Interviewer: The target is a copper resistance CopC family protein from a candidate division NC10 bacterium: MSPRALRLALAVAAGIIWACETGIPPAQGHAIILESEPRQDATVATPKRLVLRFNSRLEKPLCSVQLVGGPRQRPVALLRPEADAAPDTLAYPLPPLEPGSYKVRWKVMAADGHVTEGAVPFTVTGAAPAQK

The starting nanobody, numbered sequentially, is: QVQLVESGGGSVQPGESLRLSCQASGRITSLYIMAWYRQAPGKQRELVARIALDGRTYYGDSAWGRFTISRDNTRNTVYLQMTSLNVEDTAVYYCNGIRAVRGDWLTLLDYWGRGTQVTVSS

Computed backbone of the complex, before any changes:
């Protein structure tokens, strides 16, 4: 359980902290990440999908997601995003990932044109032997 | 390398309508977002309307209900139909286009026209 009620990485905390502190929604147009799969700082065995859900509609052609990690800390090529994801959601099927630390970097544009970016770290535990 | 050229500005009386046009020229391959901004004397530039490549629109507070943005993707032209104009709409109106450049990370390039004056006075 996260000791903080907030579920998001500190990298985007300014918008989230502002909204929580004031008790009002964040500035219109700022996309704040609401949840991710894998979750921030999670340890997972065989993640099948990368899912990022935001609090607003995204201009998806102007959004970018990168995955870096594994034993050599290299970029992982993501497949095409899932076309049927909701307007507030970016989703990608994942290739098999080697055990190690990973970081999702994301940059998104909300419907009103504001650009926000952040990261979601997670860890992949020992992959099943080749028998998968 | 993108040039945006606005036209259609002018002087009108309150309650009248104007239609602004913005044509992209030069070597344009694609502009994912096109928009109109405006700047009145002594004020910050503000978003009037945006239109995505797929036709989806977003309107700023000042334009809601009175202005309509549209685009012709074949000619990379965007229009702003303004109705029920009032003195507060007096401003220089700027066309904006956004292109995505993908390298090791996504870079967004903004292109701006020189603006067209709209003056609403009785």
């Amino acid at each position: 359980m996260s000791p903080r009620a907030l579920r998001l990485a500190l990298a985007v905390a300014a918008g989230i902290i502002w909204a929580c502190e004031t008790g009002i929604p964040p500035a219109q147009g700022h996309a704040i990440i609401l949840e991710s799969e894998p979750r921030q700082d999670a340890t997972v065995a065989t993640p099948k999908r990368l899912v990022l859900r935001f609090n607003s509609r995204l201009e998806k052609p102007l959004c970018s997601v990168q995955l870096v990690g594994g034993p050599r800390q290299r970029p992982v090529a993501l497949l095409r995003p899932e076309a049927d994801a909701a307007p507030d959601t970016l989703a990608y099927p994942l290739p098999p990932l080697e055990p190690g630390s990973y970081k999702v970097r994301w940059k998104v544009m909300a419907a009103d044109g504001h650009v926000t970016e952040g990261a979601v770290p997670f860890t992949v535990t020992g992959a099943a032997p080749a028998q998968k | 390398q993108v040039q945006l050229v606005e036209s259609g500005g002018g002087s009108v009386q309150p309650g009248e309508s104007l239609r602004l046009s913005c044509q992209a020229s030069g070597r344009i391959t694609s502009l994912y977002i096109m928009a109109w901004y405006r700047q009145a004397p002594g004020k910050q530039r503000e978003l009037v309307a945006r239109i995505a490549l797929d036709g989806r629109t977003y309107y700023g507070d000042s334009a809601w209900g009175r202005f309509t943005i549209s685009r012709d993707n074949t000619r990379n032209t965007v229009y702003l139909q303004m109705t029920s104009l009032n003195v507060e709409d007096t401003a220089v109106y700027y066309c904006n286009g956004i292109r995505a450049v993908r390298g090791d990370w996504l870079t967004l390039l903004d292109y701006w026209g020189r603006g067209t004056q709209v003056t609403v006075s009785s």

Designer: All structures and binding effects here are computed predictions, not measurements.

Interviewer: In the binder's CDR3, L106 touches target L62, C63 and S64 and makes a backbone hydrogen bond to K107, while binder L108 touches target L62. Would L106→A + L108→K bind better or worse?

Designer: Worse, by prediction, with no reliable pose. Shrinking one leucine and charging the other probably removes hydrophobic cover from target L62.

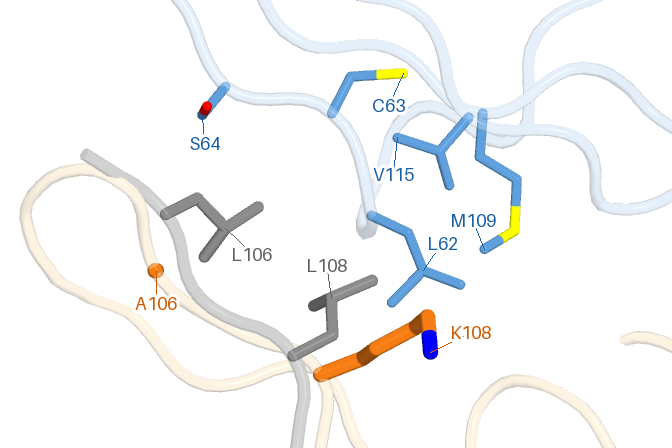
L106→A + L108→K near target L62, C63 and S64, with old side chains gray, new ones orange and target residues blue. In every panel, a dashed line is a polar contact in that particular model; a bond that most other predictions lack is treated as absent in the text.

Interviewer: Binder A52 grazes target E59, and binder A100 grazes target L62. How does binding shift with A52→H + A100→F + L106→R?

Designer: Sharply downward in the prediction, leaving placement uncertain. All three side chains grow, so crowding is plausible, and arginine may suit the leucine's site poorly.

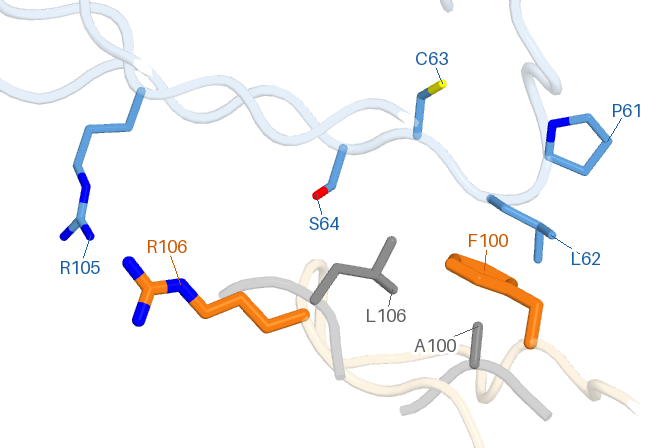
L106→R and A100→F near target P61, L62 and S64.

Interviewer: In CDR2, R50 hydrogen-bonds to target A111's backbone and touches D112. Binder R56 forms a salt bridge with target E59, close to positively charged R57. Can R50→W + R56→K out-bind the baseline?

Designer: No, it is predicted to fall far short, with no settled pose. Lysine keeps the charge at 56, so I suspect the loss of R50's bond more.

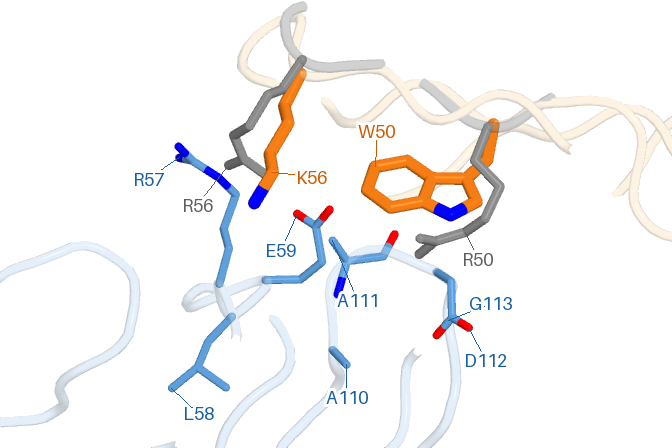
R50→W + R56→K laid onto the earlier pose, near target R57, E59, A111 and D112.

Interviewer: Binder Y58 rests against target A111 and D112. Is binding lower or higher after A52→N + Y58→N?

Designer: Lower, as modelled, and the contacts are unclear. Asparagine may be a poor substitute for the ring's broad surface, though either mutation could be responsible.

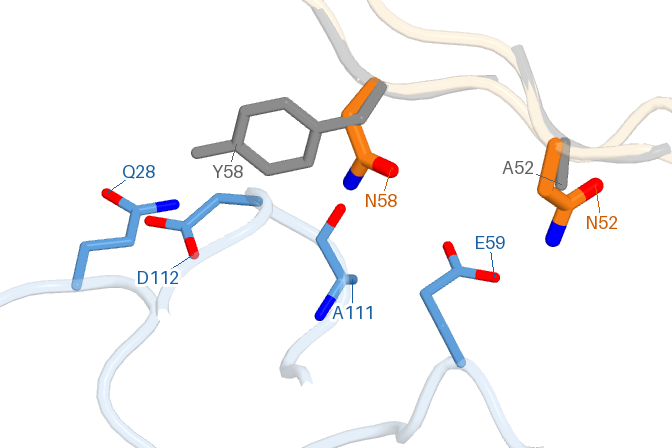
A52→N + Y58→N laid onto the earlier pose, near target E59, A111 and D112.

Interviewer: In CDR1, Y32 lies against target P61 and L62. Is complex formation favored by Y32→W + Y58→N + D104→S, given binder D104's backbone bond to target Q66?

Designer: It is predicted to be disfavored, without a dependable pose. Tryptophan might be too bulky, but Y58→N is again a suspect.

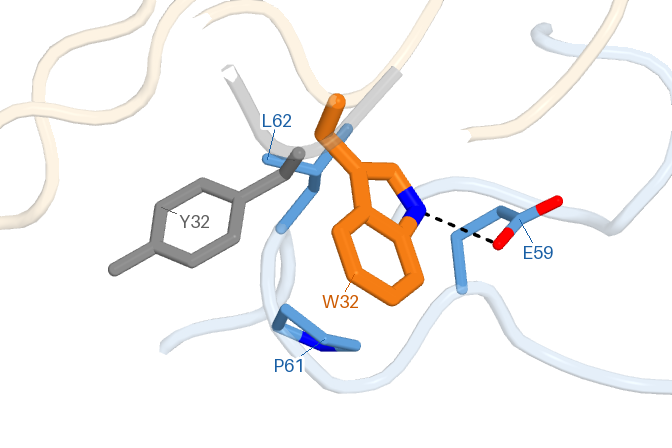
Y32→W near target E59, P61 and L62.

Interviewer: Could R56→Y + A100→G, changing the binder's salt bridge to target E59 and its light touch on L62, tighten the hold?

Designer: Yes, a tighter hold is predicted, and this becomes the baseline. Y56 leans on target R57, and G100 still grazes target L62. Binder D54 gains a salt bridge to target R57, binder Y32 reaches target E59, and binder R102 loses its bond to target C63. Replacing charge repulsion with aromatic packing probably helps, though glycine may contribute.

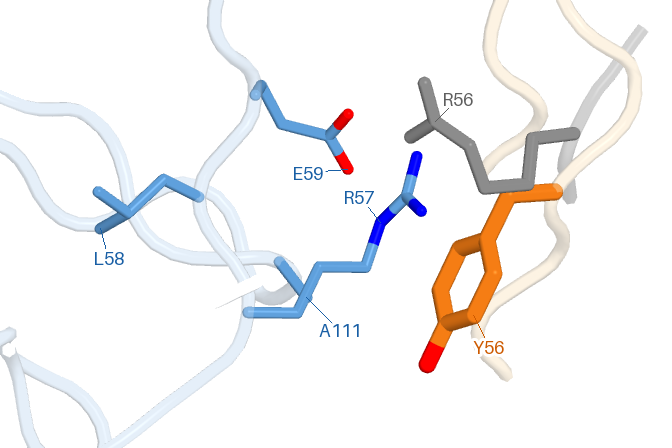
R56→Y near target R57, E59 and A111.

Interviewer: Would Y58→A + D104→T + L106→I bind better or worse? Those binder residues meet target A111 and D112, Q66, and the patch around L62, respectively.

Designer: Better, by prediction, so all three carry forward. A58 only brushes target A111, and T104 keeps the backbone bond. I106 touches target L62, S64 and K107, adding a backbone bond to S64. Binder R102 now bonds to target C63 and S64, and binder W105 reaches target V65. Threonine and isoleucine favor extended backbones, which may help CDR3 pair with the target's strands.

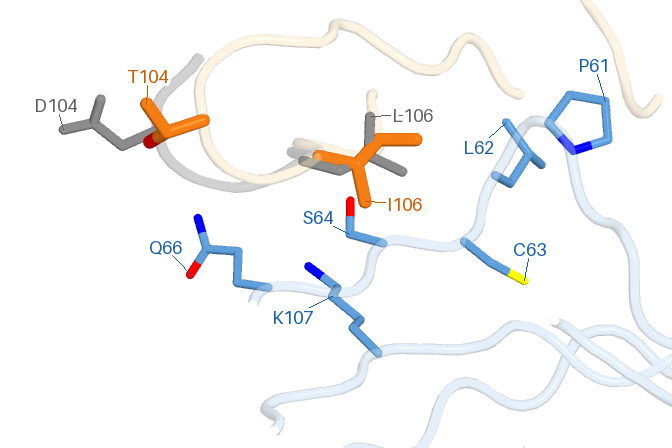
L106→I and D104→T near target L62, S64, Q66 and K107.

Interviewer: Binder R99 skims target L62. How does binding shift with R50→K + R99→W + T104→S, which also alters the partners of target A111 and Q66?

Designer: Predicted binding drops steeply, and no clear pose emerges. Lysine may not reproduce R50's hydrogen bonding despite its charge, but the other mutations cloud that inference.

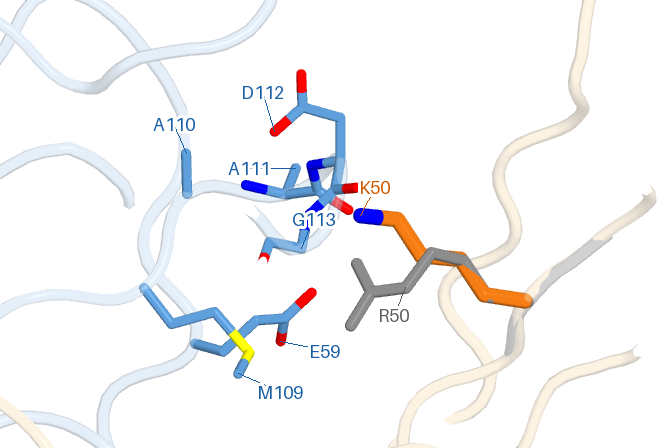
R50→K laid onto the earlier pose, near target A111 and D112.

Interviewer: Can D54→F + R99→K + I106→N, at the binder's contacts with target R57 and L62, out-bind the baseline?

Designer: No, it falls far short in the prediction and finds no convincing placement. Phenylalanine cannot form D54's salt bridge, and polar asparagine probably covers target L62 poorly.

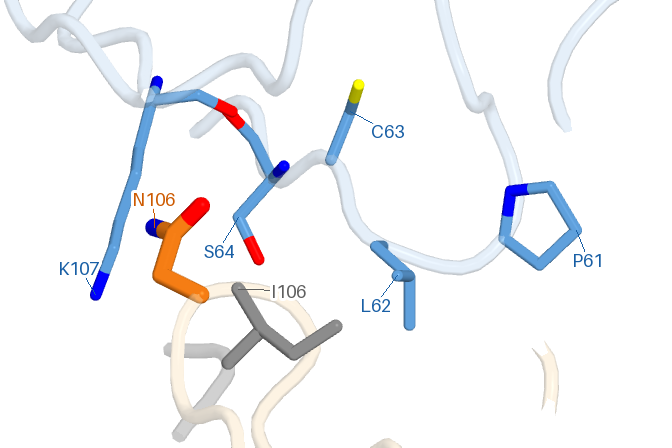
I106→N laid onto the earlier pose, near target L62, S64 and K107.

Interviewer: Binder W105 spans target S64 to Q66 and R105 to K107, while binder Y56 touches target R57 and A111. Is binding lower or higher after Y56→V + T104→Q + W105→K?

Designer: Much lower, as computed, with the pose unresolved. Two aromatic surfaces disappear, and the new lysine may be repelled by target R105 and K107.

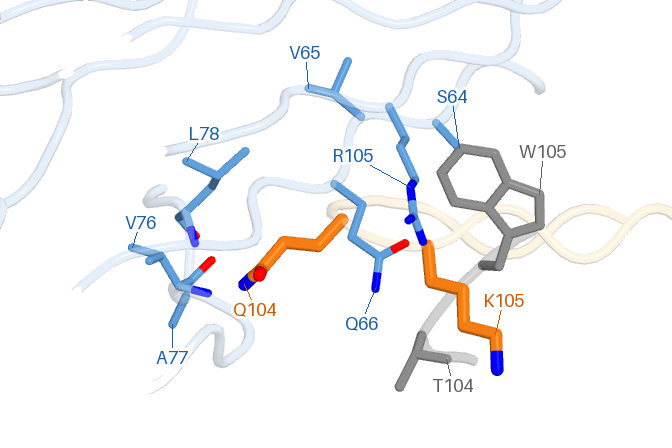
W105→K and T104→Q near target S64, Q66 and R105.

Interviewer: Y56→R + I106→L restores the binder's original residues facing target R57 and L62. Is complex formation favored or disfavored?

Designer: Strongly disfavored, the prediction says. R56 regains target E59 but again sits beside positive R57, whose salt bridge to binder D54 disappears. Target S64 loses its hydrogen bonds to binder positions 106 and 102. This supports Y56 and I106 as a pair, without separating their contributions.

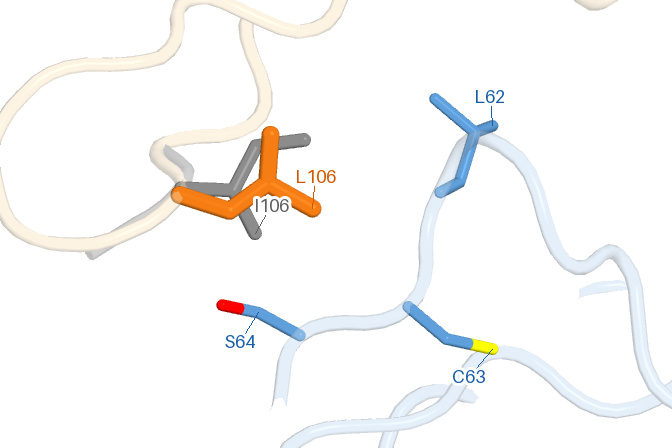
I106→L near target L62, C63 and S64, with the old binder laid onto the new pose.

Interviewer: Binder I98 brushes target L62 and M109, and binder R102 hydrogen-bonds to target P61, C63 and S64. Could I98→L + R102→P tighten the hold?

Designer: No, a far looser hold is expected, with no trustworthy pose. Proline removes those bonds and restricts the backbone, possibly distorting CDR3; the leucine could also matter.

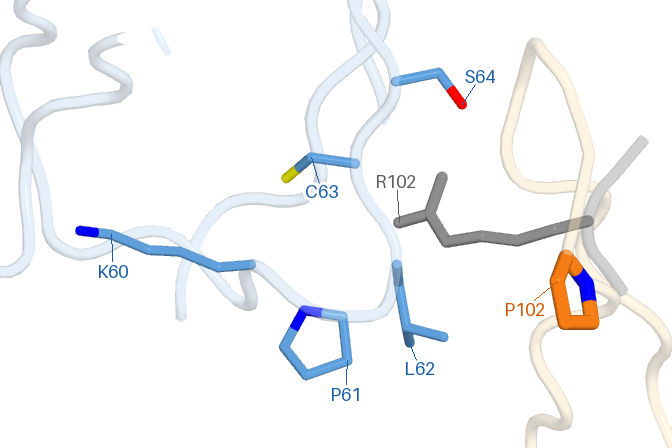
R102→P laid onto the earlier pose, near target P61, C63 and S64.

Interviewer: Would R50→K + W105→S, changing the binder's contacts with the target's A111 loop and its strands, bind better or worse?

Designer: Far worse, by prediction, and the placement is doubtful. Little serine probably cannot replace tryptophan's packing, and R50→K may add to the damage.

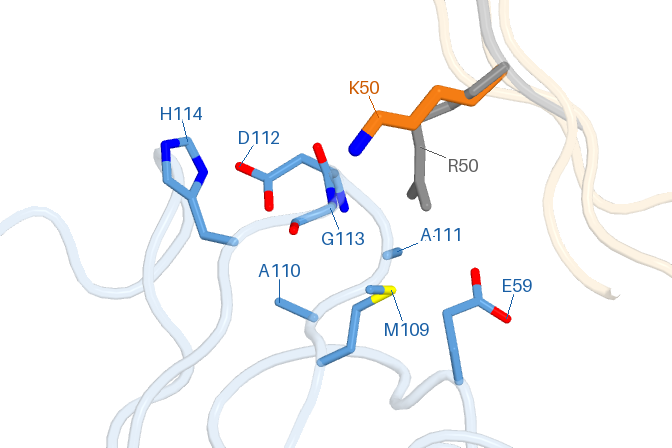
R50→K laid onto the earlier pose, near target A111, D112 and G113.

Interviewer: Binder I33 now touches target E59. How does binding shift with I33→Y + R50→I + T104→A, again involving the partners of target A111 and Q66?

Designer: Far downward, as modelled, with no contacts I can trust. Isoleucine cannot supply R50's side-chain bond, and tyrosine may crowd position 33.

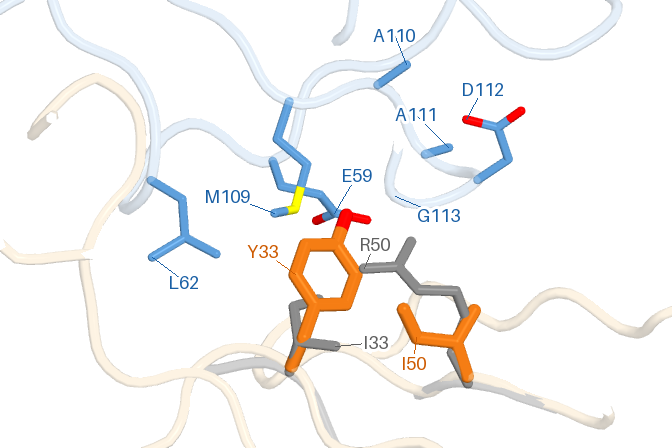
R50→I and I33→Y laid onto the earlier pose, near target E59, A111 and D112.

Interviewer: Binder A58 hardly reaches target A111, while the binder's R102 and T104 bond along target P61 to Q66. Can A58→Y + R102→G + T104→D out-bind the baseline?

Designer: Yes, it is predicted to, and this candidate becomes the baseline. Y58 again covers target A111 and D112, and D104 touches and hydrogen-bonds to target Q66. G102 has no lasting contact, and the binder's Y56, W105 and I106 each lose some packing. The restored contacts or glycine's flexibility may compensate. R102's bonds look dispensable, so their loss alone is unlikely to explain the proline candidate.

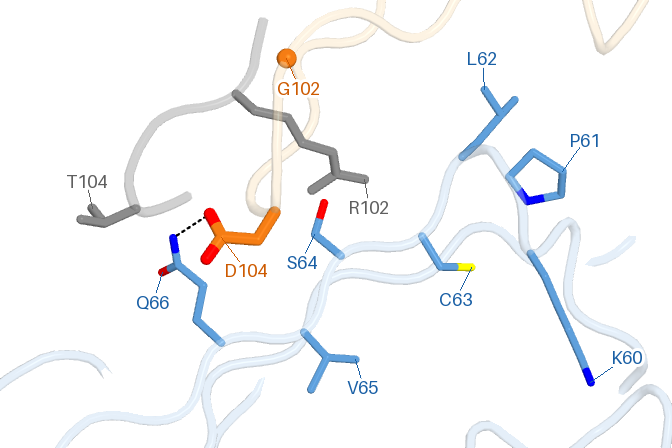
R102→G and T104→D near target P61, C63, S64 and Q66.

Interviewer: Is binding lower or higher after I33→L + A52→L + D104→P? The first two binder residues sit by target E59, the third against Q66.

Designer: Much lower, by prediction. L33 shifts to target L62, L52 meets target A111, and binder R50 gains a bond to target D112's backbone. P104, however, only skims target S64 to Q66. Proline loses the Q66 bond and suits strand pairing poorly, which may outweigh those gains.

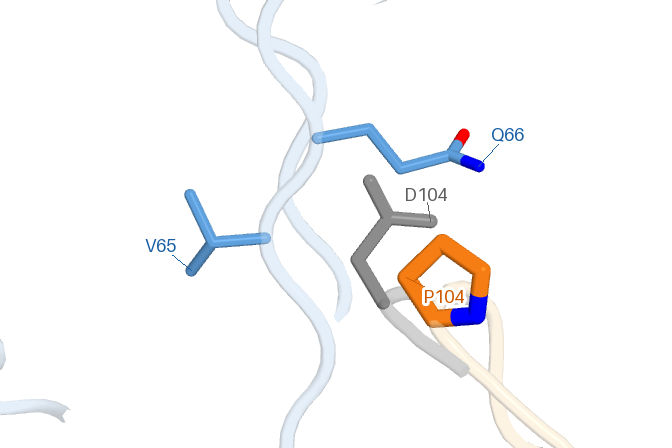
D104→P near target V65 and Q66.

Interviewer: Which design comes out best?

Designer: The one carrying R56→Y + A100→G + R102→G + L106→I, with positions 58 and 104 back at their starting residues. It has a confidently modelled interface and is predicted to bind far better than the start: QVQLVESGGGSVQPGESLRLSCQASGRITSLYIMAWYRQAPGKQRELVARIALDGYTYYGDSAWGRFTISRDNTRNTVYLQMTSLNVEDTAVYYCNGIRGVGGDWITLLDYWGRGTQVTVSS

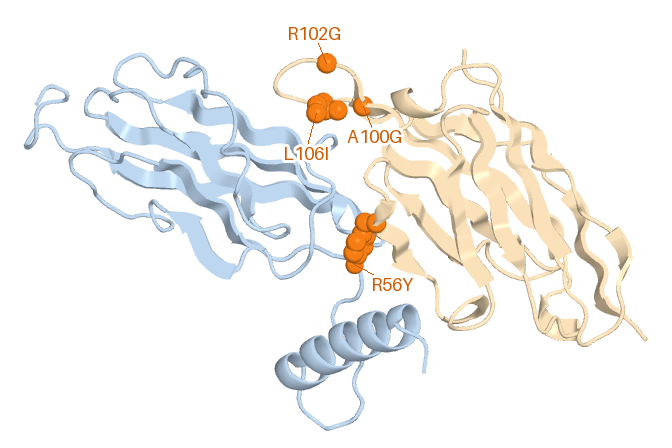
The final complex, with the target pale blue, the binder pale orange and side chains that differ from the start as orange spheres.

Interviewer: What does this target want from a binder?

Designer: The predictions favor a CDR3 lying along the target's strands: a broad aromatic at 105, isoleucine at 106, and aspartate or threonine at 104. The binder's Y32, I98, I106 and L108 give target L62 hydrophobic cover, and glycine is accepted at binder positions 100 and 102.

In CDR2, they favor arginine at 50 for the target's A111 loop, with an acid at 54 and an uncharged aromatic at 56 for target R57. Tyrosine at 58 adds packing but seems optional.

They argue against a positive charge at 56, replacing the binder's R50 or W105, small or polar residues at 106, and proline at 102 or 104. Every candidate combines mutations, so each single-position preference remains an inference.